Client: The target is a GrpB family protein from a Deltaproteobacteria bacterium.

Target sequence: MRKVVTPSEKRLIRAERRAEEYITIHEYDPRWPALFASERAGITGALGEAIAIEHMGSTAVPGLEAKPIVDIIACVAHLPLSDDQVRALNALDYEYLGESGVPGRAYFRKREPQPFYLHIVQYESSLWDHNLLFRDYLQAHPEEARRYGSLKRKLAGDAGHSLLVYSDRKSRFISRTLERAREWRRDAQQD

Starting minibinder: MIEELNKKEKKILRKYLKAYIKLIKKIKSGKSTGEPAHDFYQILKIQNPKLAKVLIEEYKKIAQ

Here is the predicted structure of the unmutated complex.
């Protein structure tokens, strides 16, 4: 039975390993919330009528190890964005990247001096609810936040892991956590 | 677009496509945030932009 890996498969395997080297987890930086707050004002002006703009992702959870990239999610009434809105965000050094693999999202990236990822979704998007529920739950449960940070650091450090293993392991944790977060939210609403 | 891939690339793409569909379904059903699918796509886009583009197009055909 043949076990030879083709040259193209070797290139893909090597590329997956190099991508894992790109994932750098830093200790929580207490400046992240203030960096979000400063950025929020400009984004509000650029969008003109955002329903809400929130700090999300791991940098929004005190004590959680994270990539040093501040994730912002904005909820708007209408997508796609107007050309004027895109131009206004470009003037703030946000590069428009389309959906970038997540359907129903307008995605922007600002790289300097502090990296920001801006996720723009439409009203009632499940991406809005799930990202904020995950954030709120980890804020309230520091032990789960530490568990998530340890998982991410382990995945970033393992040289042999593929994109598929990284994504599956991370996704499984998020799924289980969101199940607990929904119960937690329901319990709080009943009381 | 998929016609531009050789047999080995098509096989590898199918593996990534299955994993990606699973992630997107979890996001849509509320079982995940967008973060894992975003990371997956961004890393693949850097490593192999041709496969990343084909993956998204094949996903759209399957998800319709």
């Amino acid at each position: 039975m043949r076990k030879v890996v083709t040259p193209s498969e070797k290139r893909l395997i090597r590329a997956e390993r190099r991508a894992e080297e790109y994932i750098t987890i830093h200790e929580y930086d207490p400046r992240w919330p203030a960096l979000f707050a400063s950025e929020r004002a400009g984004i509000t002006g650029a969008l003109g009528e955002a329903i809400a703009i929130e700090h999300m992702g791991s940098t929004a959870v005190p004590g959680l190890e994270a990539k040093p990239i501040v994730d912002i999610i904005a909820c708007v009434a209408h997508l796609p964005l107007s050309d004027d809105q895109v131009r206004a965000l470009n003037a703030l050094d946000y590069e428009y990247l389309g959906e970038s693999g997540v359907p129903g999202r307008a995605y922007f990236r600002k790289r300097e001096p502090q990296p920001f990822y801006l996720h723009i979704v439409q009203y009632e998007s499940s991406l809005w609810d799930h990202n904020l529920l995950f954030r709120d739950y980890l804020q309230a449960h520091p032990e789960e936040a530490r568990r998530y940070g340890s998982l991410k650091r382990k995945l970033a450090g393992d040289a042999g892991h593929s994109l598929l293993v990284y994504s599956d392991r991370k996704s499984r944790f998020i799924s289980r956590t969101l199940e607990r977060a929904r119960e937690w939210r329901r319990d709080a609403q009943q009381d | 677009m998929i016609e531009e891939l050789n047999k080995k690339e098509k096989k590898i793409l199918r593996k990534y496509l299955k994993a990606y569909i699973k992630l997107i379904k979890k996001i849509k059903s509320g079982k995940s945030t967008g973060e894992p699918a975003h990371d997956f796509y961004q890393i693949l886009k850097i490593q192999n932009p041709k496969l990343a583009k084909v993956l998204i197009e094949e996903y759209k055909k399957i998800a319709q």

Consultant: Every structure and every change in binding here comes from prediction, not measurement.

Client: What does E35R do to the binder?

Consultant: It underperforms the starting design in silico. E35, in the binder's second helix, forms a salt bridge with the target's K170 and a hydrogen bond with Y148. With arginine, the binder docks differently, and the new side chain pairs with the target's D71 and rests against Y117 and H119. Putting a positive charge beside a lysine probably undermines the original arrangement.

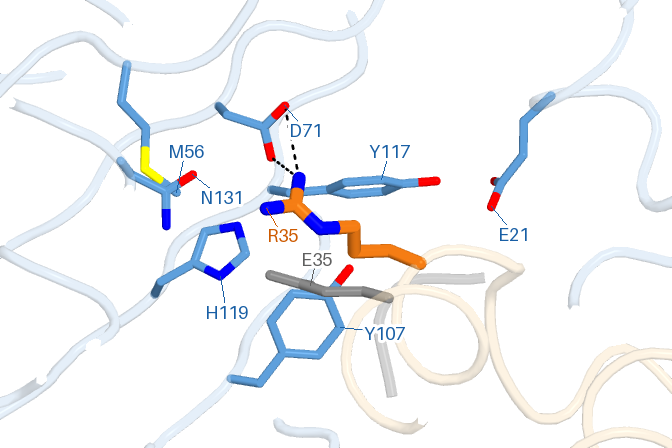
E35R near target D71, Y117 and H119, with the old binder laid onto the new pose, the old side chain gray, the new one orange and target residues blue. In every panel, a dashed line is a polar contact in that particular model; the discussion ignores those that don't recur across predictions.

Client: And G30S, in the loop between the first two helices?

Consultant: The predicted loss is large. The backbone of G30 hydrogen-bonds to the target's R182, whereas the serine mutant cannot be placed reliably on the target. Glycine allows backbone angles that other residues find costly, and this turn may depend on them.

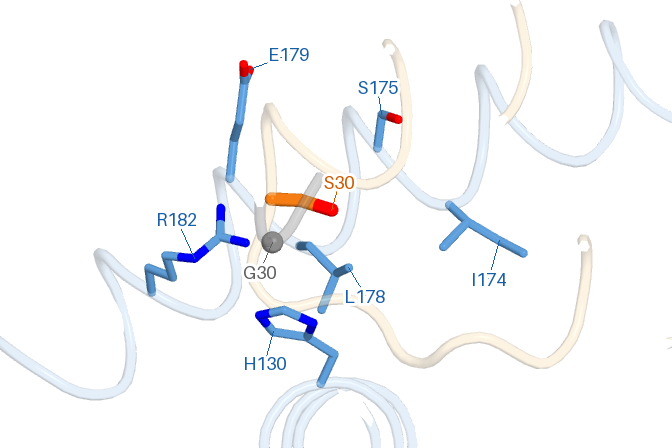
G30S laid onto the earlier design's pose, near target S175, L178 and R182.

Client: What about T33W, in the same loop?

Consultant: This mutant outperforms the starting design in silico and becomes the parent sequence. Threonine lies against the target's N131, F134 and I174; tryptophan keeps those neighbors and also reaches H130. Elsewhere, the binder's I43 and I46 gain contacts with the target's I23, R18 and A19, while some contacts with target L163 and L164 disappear. The benefit could come from the broader ring or from that wider adjustment.

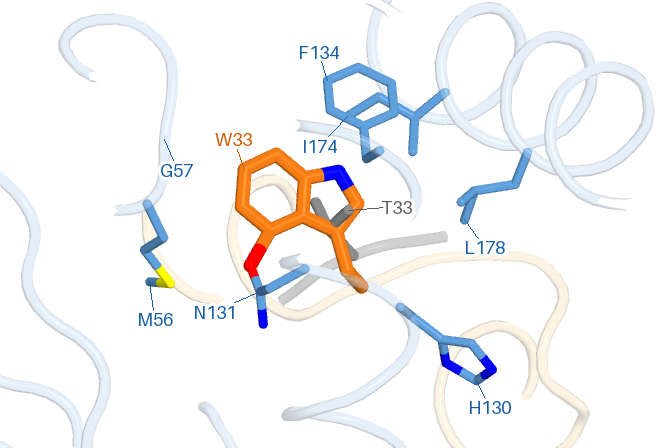
T33W among target H130, N131, F134 and I174.

Client: How does P36E compare with that parent sequence?

Consultant: It is expected to reduce affinity sharply. P36 sits near the start of the second helix, against the target's S171 and I174, and with glutamate no dependable binding arrangement emerges. Proline probably supplies both a compact nonpolar surface and a rigid start to the helix, which a flexible, charged residue would not.

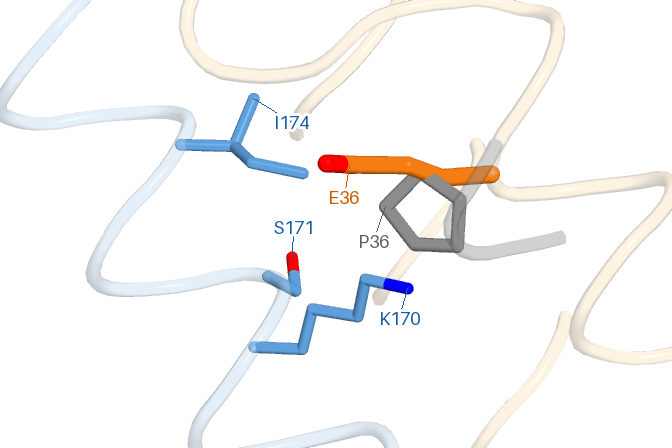
P36E laid onto the earlier design's pose, beside target K170, S171 and I174.

Client: What happens with A37L, one position along?

Consultant: The predicted effect is neutral, so alanine stays. A37 only grazes the target's G101 and V102, and leucine makes fuller contact with V102. The binder's Q42 also gains a hydrogen bond to target S100, but P36 loses touch with target S171. There seems to be room for a larger side chain, with no net reward.

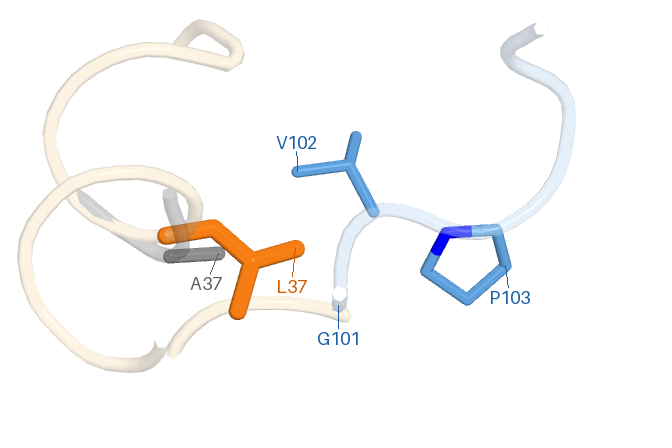
A37L beside target G101, V102 and P103.

Client: And Y16V/L23N, both in the first helix?

Consultant: The pair is computed to be strongly unfavorable, leaving no trustworthy model of the complex. In the parent sequence, Y16 leans on the target's L164, while L23 just brushes S167 and S171. Valine offers less reach, and asparagine might disturb the binder's own hydrophobic packing. Both also suit helices less well than the residues they replace, but their effects cannot be separated here.

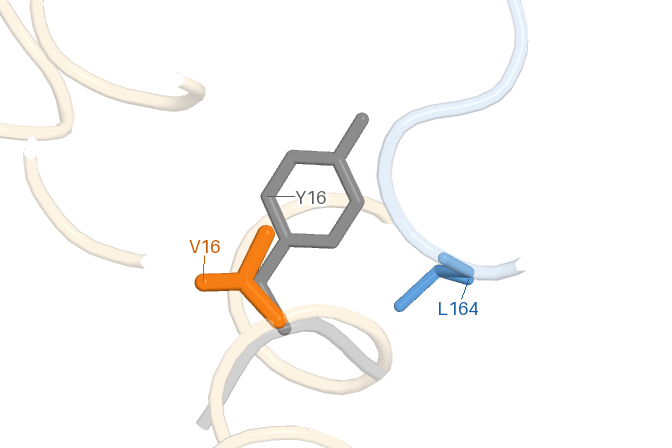
Y16V laid onto the earlier design's pose, beside target L164.

Client: What does Q47R do, at the far end of the second helix?

Consultant: It is expected to enhance affinity, and it joins W33 in the parent sequence. Glutamine touches the target's A19 and hydrogen-bonds to the backbone of A159. Arginine lies along the target's E16, A19 and H161, forms a salt bridge with E16, and hydrogen-bonds to the backbone of G160 and H161. Its length plausibly suits this gap between a target helix and loop. The binder's Y16, H38 and D39 also gain contacts with target L163, Y117 and Y22, respectively.

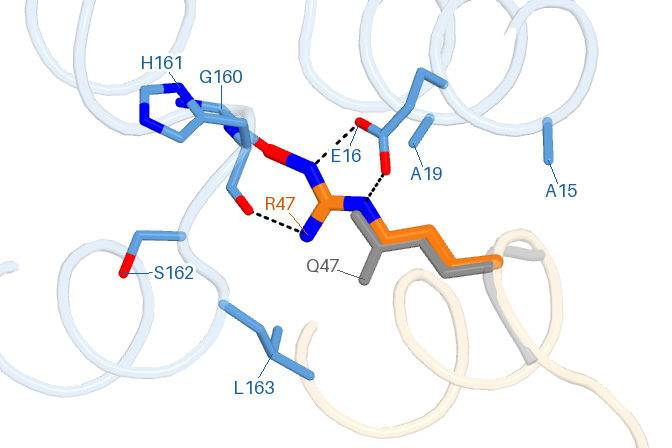
Q47R among target E16, A19, G160 and H161.

Client: What about K31E/Q42E?

Consultant: Predicted binding is about the same, and neither replacement is kept. Loop position 31 hydrogen-bonds to the target's S175 through its backbone, which may explain why the bond survives a charge reversal. In the second helix, E42 rests against the target's Y22 as glutamine did and adds a hydrogen bond to S100, without evident benefit to the pair.

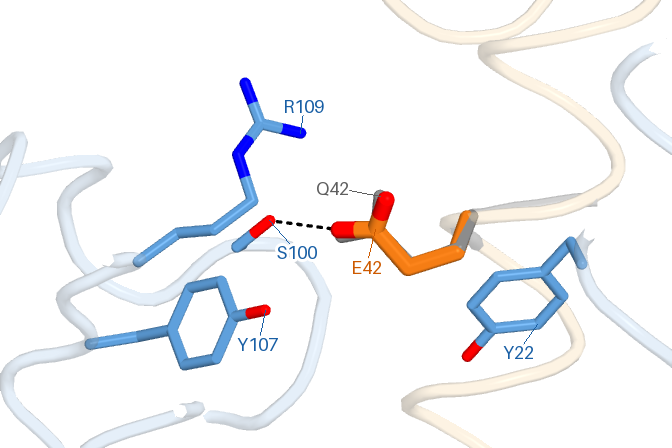
Q42E near target Y22, S100 and R109.

Client: And A19S, in the binder's first helix?

Consultant: There is no clear change in silico, so the parent sequence stands. Alanine makes only glancing contact with the target's L164, and serine skims both L164 and S167. Either small side chain appears to fit at this edge of the interface.

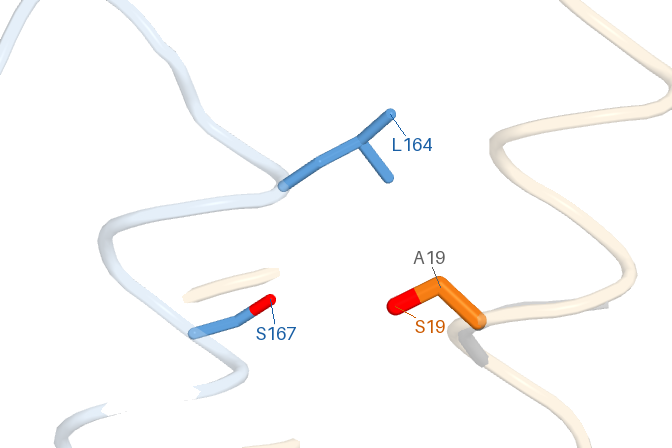
A19S near target L164 and S167.

Client: How does K53E fare, in the third helix?

Consultant: It is computed to be neutral and is not carried forward. Neither lysine nor glutamate makes lasting contact with the target, which probably makes the charge here unimportant. A hydrogen bond from the binder's D39 to target Y166 disappears at no apparent cost.

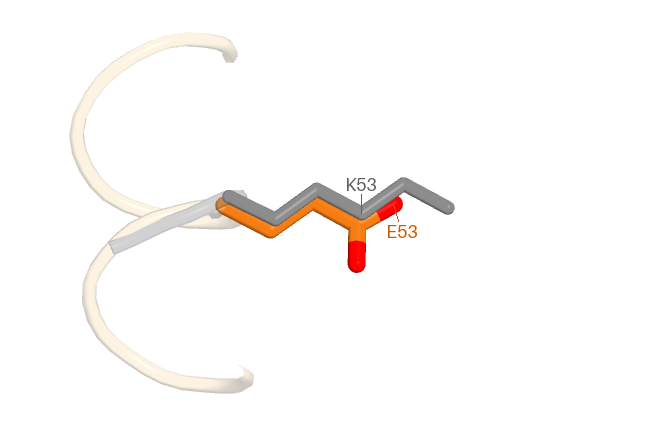
K53E, with no target residue close enough to be drawn.

Client: What comes of E4L/W33T?

Consultant: A predicted gain, making this the parent sequence, with L4, T33 and R47. Position 4, near the binder's N-terminus, has no persistent target contact before or after. Tryptophan at 33 touched the target's M56, H130, N131, F134 and I174. Threonine keeps N131 and F134, and its backbone hydrogen-bonds to N131. Other contacts are lost, including a backbone hydrogen bond from binder S32 to target H130.

The contacts do not readily explain the gain, particularly as tryptophan was favored earlier. L4 may act on the binder itself, or the preference at 33 may differ once R47 is present. Neither replacement can be credited alone.

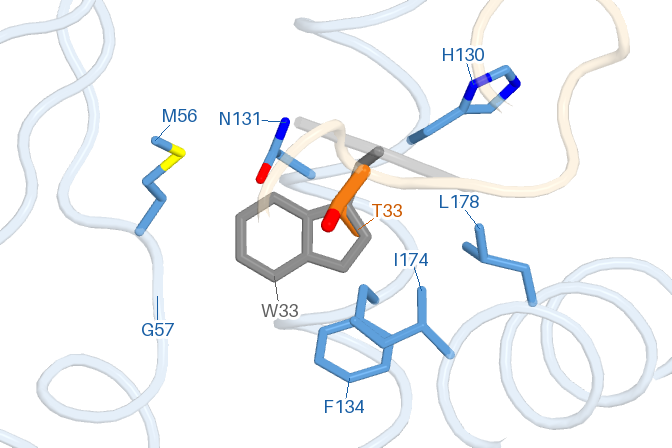
W33T among target M56, H130, N131, F134 and I174.

Client: What does P36H do?

Consultant: Its predicted effect is negative, and proline stays. Histidine still meets the target's S171 but gives up I174, although the binder's D39 regains its hydrogen bond to target Y166. As with glutamate, the likely cost is losing proline's rigidity and its close nonpolar fit against that target helix.

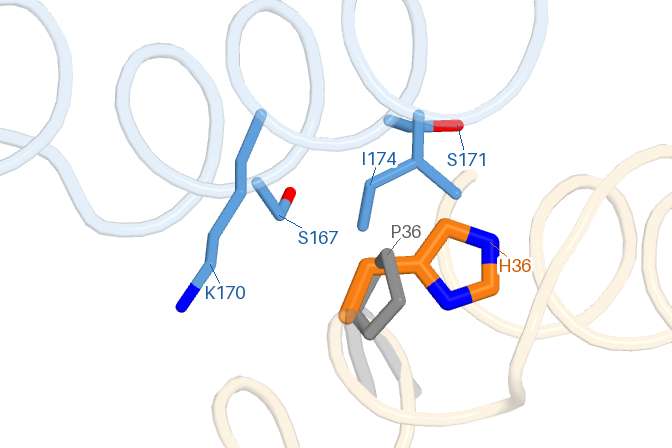
P36H beside target K170, S171 and I174.

Client: And L23F/I43N?

Consultant: This mutant underperforms badly in silico. I43, in the second helix, nestles among the target's Y22, I23, L163 and Y166. With both replacements, the binder adopts another orientation, leaving N43 only loosely near the target's G101 and P103. Position 23 goes from light contact with target S167 and S171 to nothing consistent. A polar amide would be a poor match for isoleucine's hydrophobic site, but the bulkier F23 could also distort the binder.

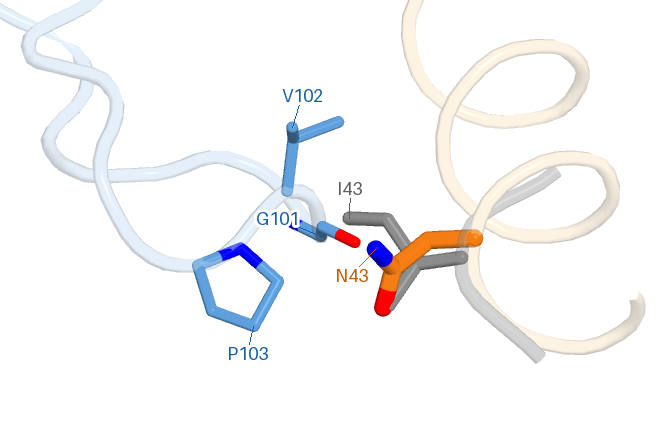
I43N near target G101, V102 and P103, with the old binder laid onto the new pose.

Client: What about Y16H/R47K?

Consultant: Expected affinity is essentially unchanged, so neither is adopted. Histidine keeps the target's L164 but loses L163, while the binder's F40 picks up L164. Lysine preserves the salt bridge to target E16 and the contact with A19, but not arginine's bonds to the G160 and H161 backbone. Those bonds appear dispensable, at least in this combination.

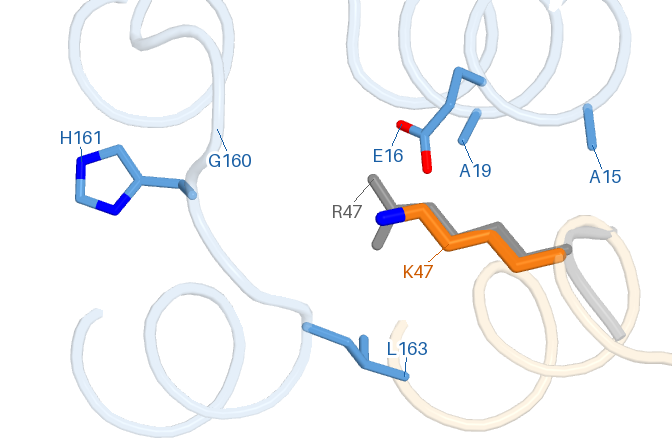
R47K among target E16, A19, G160 and H161.

Client: How does R47Q turn out?

Consultant: It is computed to be highly unfavorable, and arginine remains. Glutamine loses the contacts with the target's E16, A19, G160 and H161, and only fleetingly meets R17 and R18. The binder shifts, breaking the backbone hydrogen bond from T33 to target N131 and H38's contacts with target Y22 and R105. This agrees with the earlier predicted gain from Q47R and suggests that position 47 helps seat the whole binder.

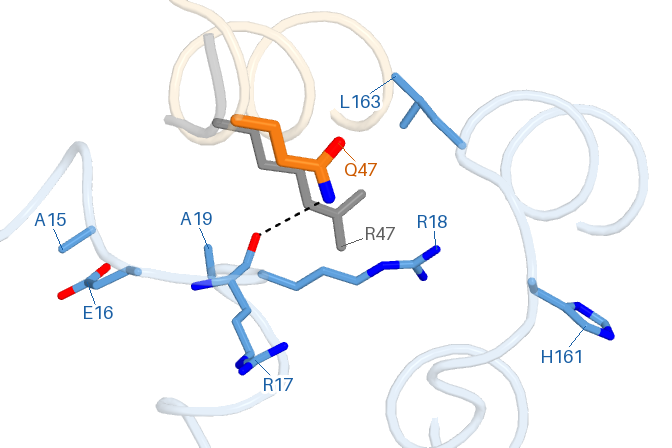
R47Q near target E16, R17, R18 and A19.

Client: And H38T, in the second helix?

Consultant: It performs on a par with the parent sequence in silico and is not kept. Histidine hydrogen-bonds to the target's Y22 and R105 and rests against R105 and Y107. Threonine retains the R105 bond and the Y107 contact. Meanwhile, binder I27 reaches target V102, and Q42 bonds to target S100, which may offset what is lost.

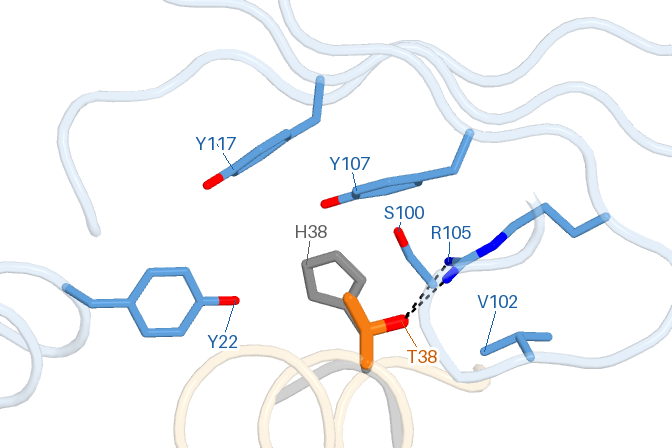
H38T among target Y22, R105 and Y107.

Client: What does R47M do?

Consultant: No appreciable gain or loss is predicted, so arginine stays. Methionine lies along the target's A15, E16 and A19, with neither the salt bridge nor the backbone hydrogen bonds. Positive charge therefore seems optional. Arginine, lysine and methionine all offer an extended nonpolar stretch, which may suit this surface better than glutamine's shorter stem and polar amide.

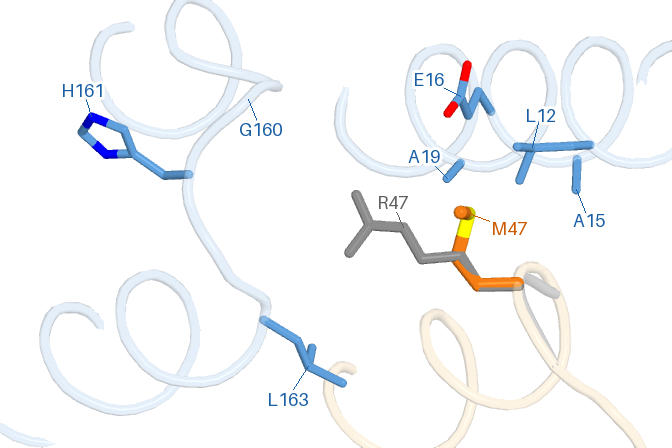
R47M beside target A15, E16 and A19.

Client: Which design is best overall?

Consultant: The one carrying E4L/Q47R, with position 33 back at threonine. Its predicted binding is far better than the starting design's, and its interface is modelled with confidence.

Final sequence: MIELLNKKEKKILRKYLKAYIKLIKKIKSGKSTGEPAHDFYQILKIRNPKLAKVLIEEYKKIAQ

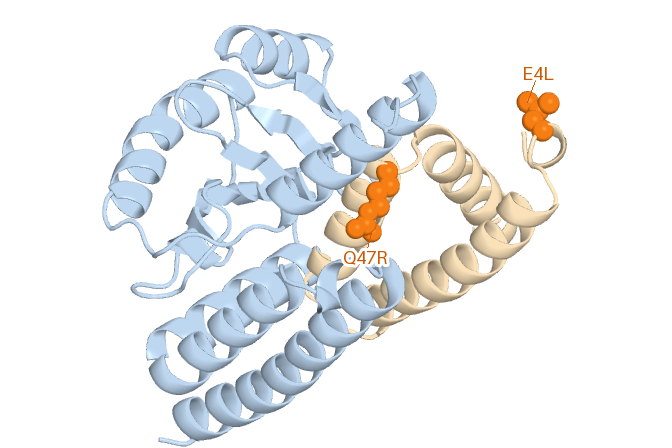
The whole final complex, with the target pale blue, the binder pale orange and the side chains that differ from the start as orange spheres.

Client: What does this target want from a binder?

Consultant: The predictions favor an interface carried by the second helix and the loop before it. They favor glycine at 30 near the target's R182, an acidic residue at 35 facing K170 and Y148, and proline at 36 against I174. Position 47 needs a long side chain along the target's E16 and A19, with arginine and methionine comparable and lysine tolerated alongside Y16H.

The models also place hydrophobic I43 among the target's Y22, I23, L163 and Y166, and aromatic Y16 against L163 and L164, though neither position was changed alone. D39 pairs with the target's K67 and K170 but was never varied. Position 33 accepts threonine or tryptophan against target N131 and F134, and single replacements at 19, 37, 38 and 53 make little predicted difference.

The predictions argue against serine at 30, arginine at 35, glutamate or histidine at 36, glutamine at 47, and the pairs Y16V/L23N and L23F/I43N. Extra contacts alone are no assurance of better predicted binding; preserving the residues that seat the binder appears to matter more.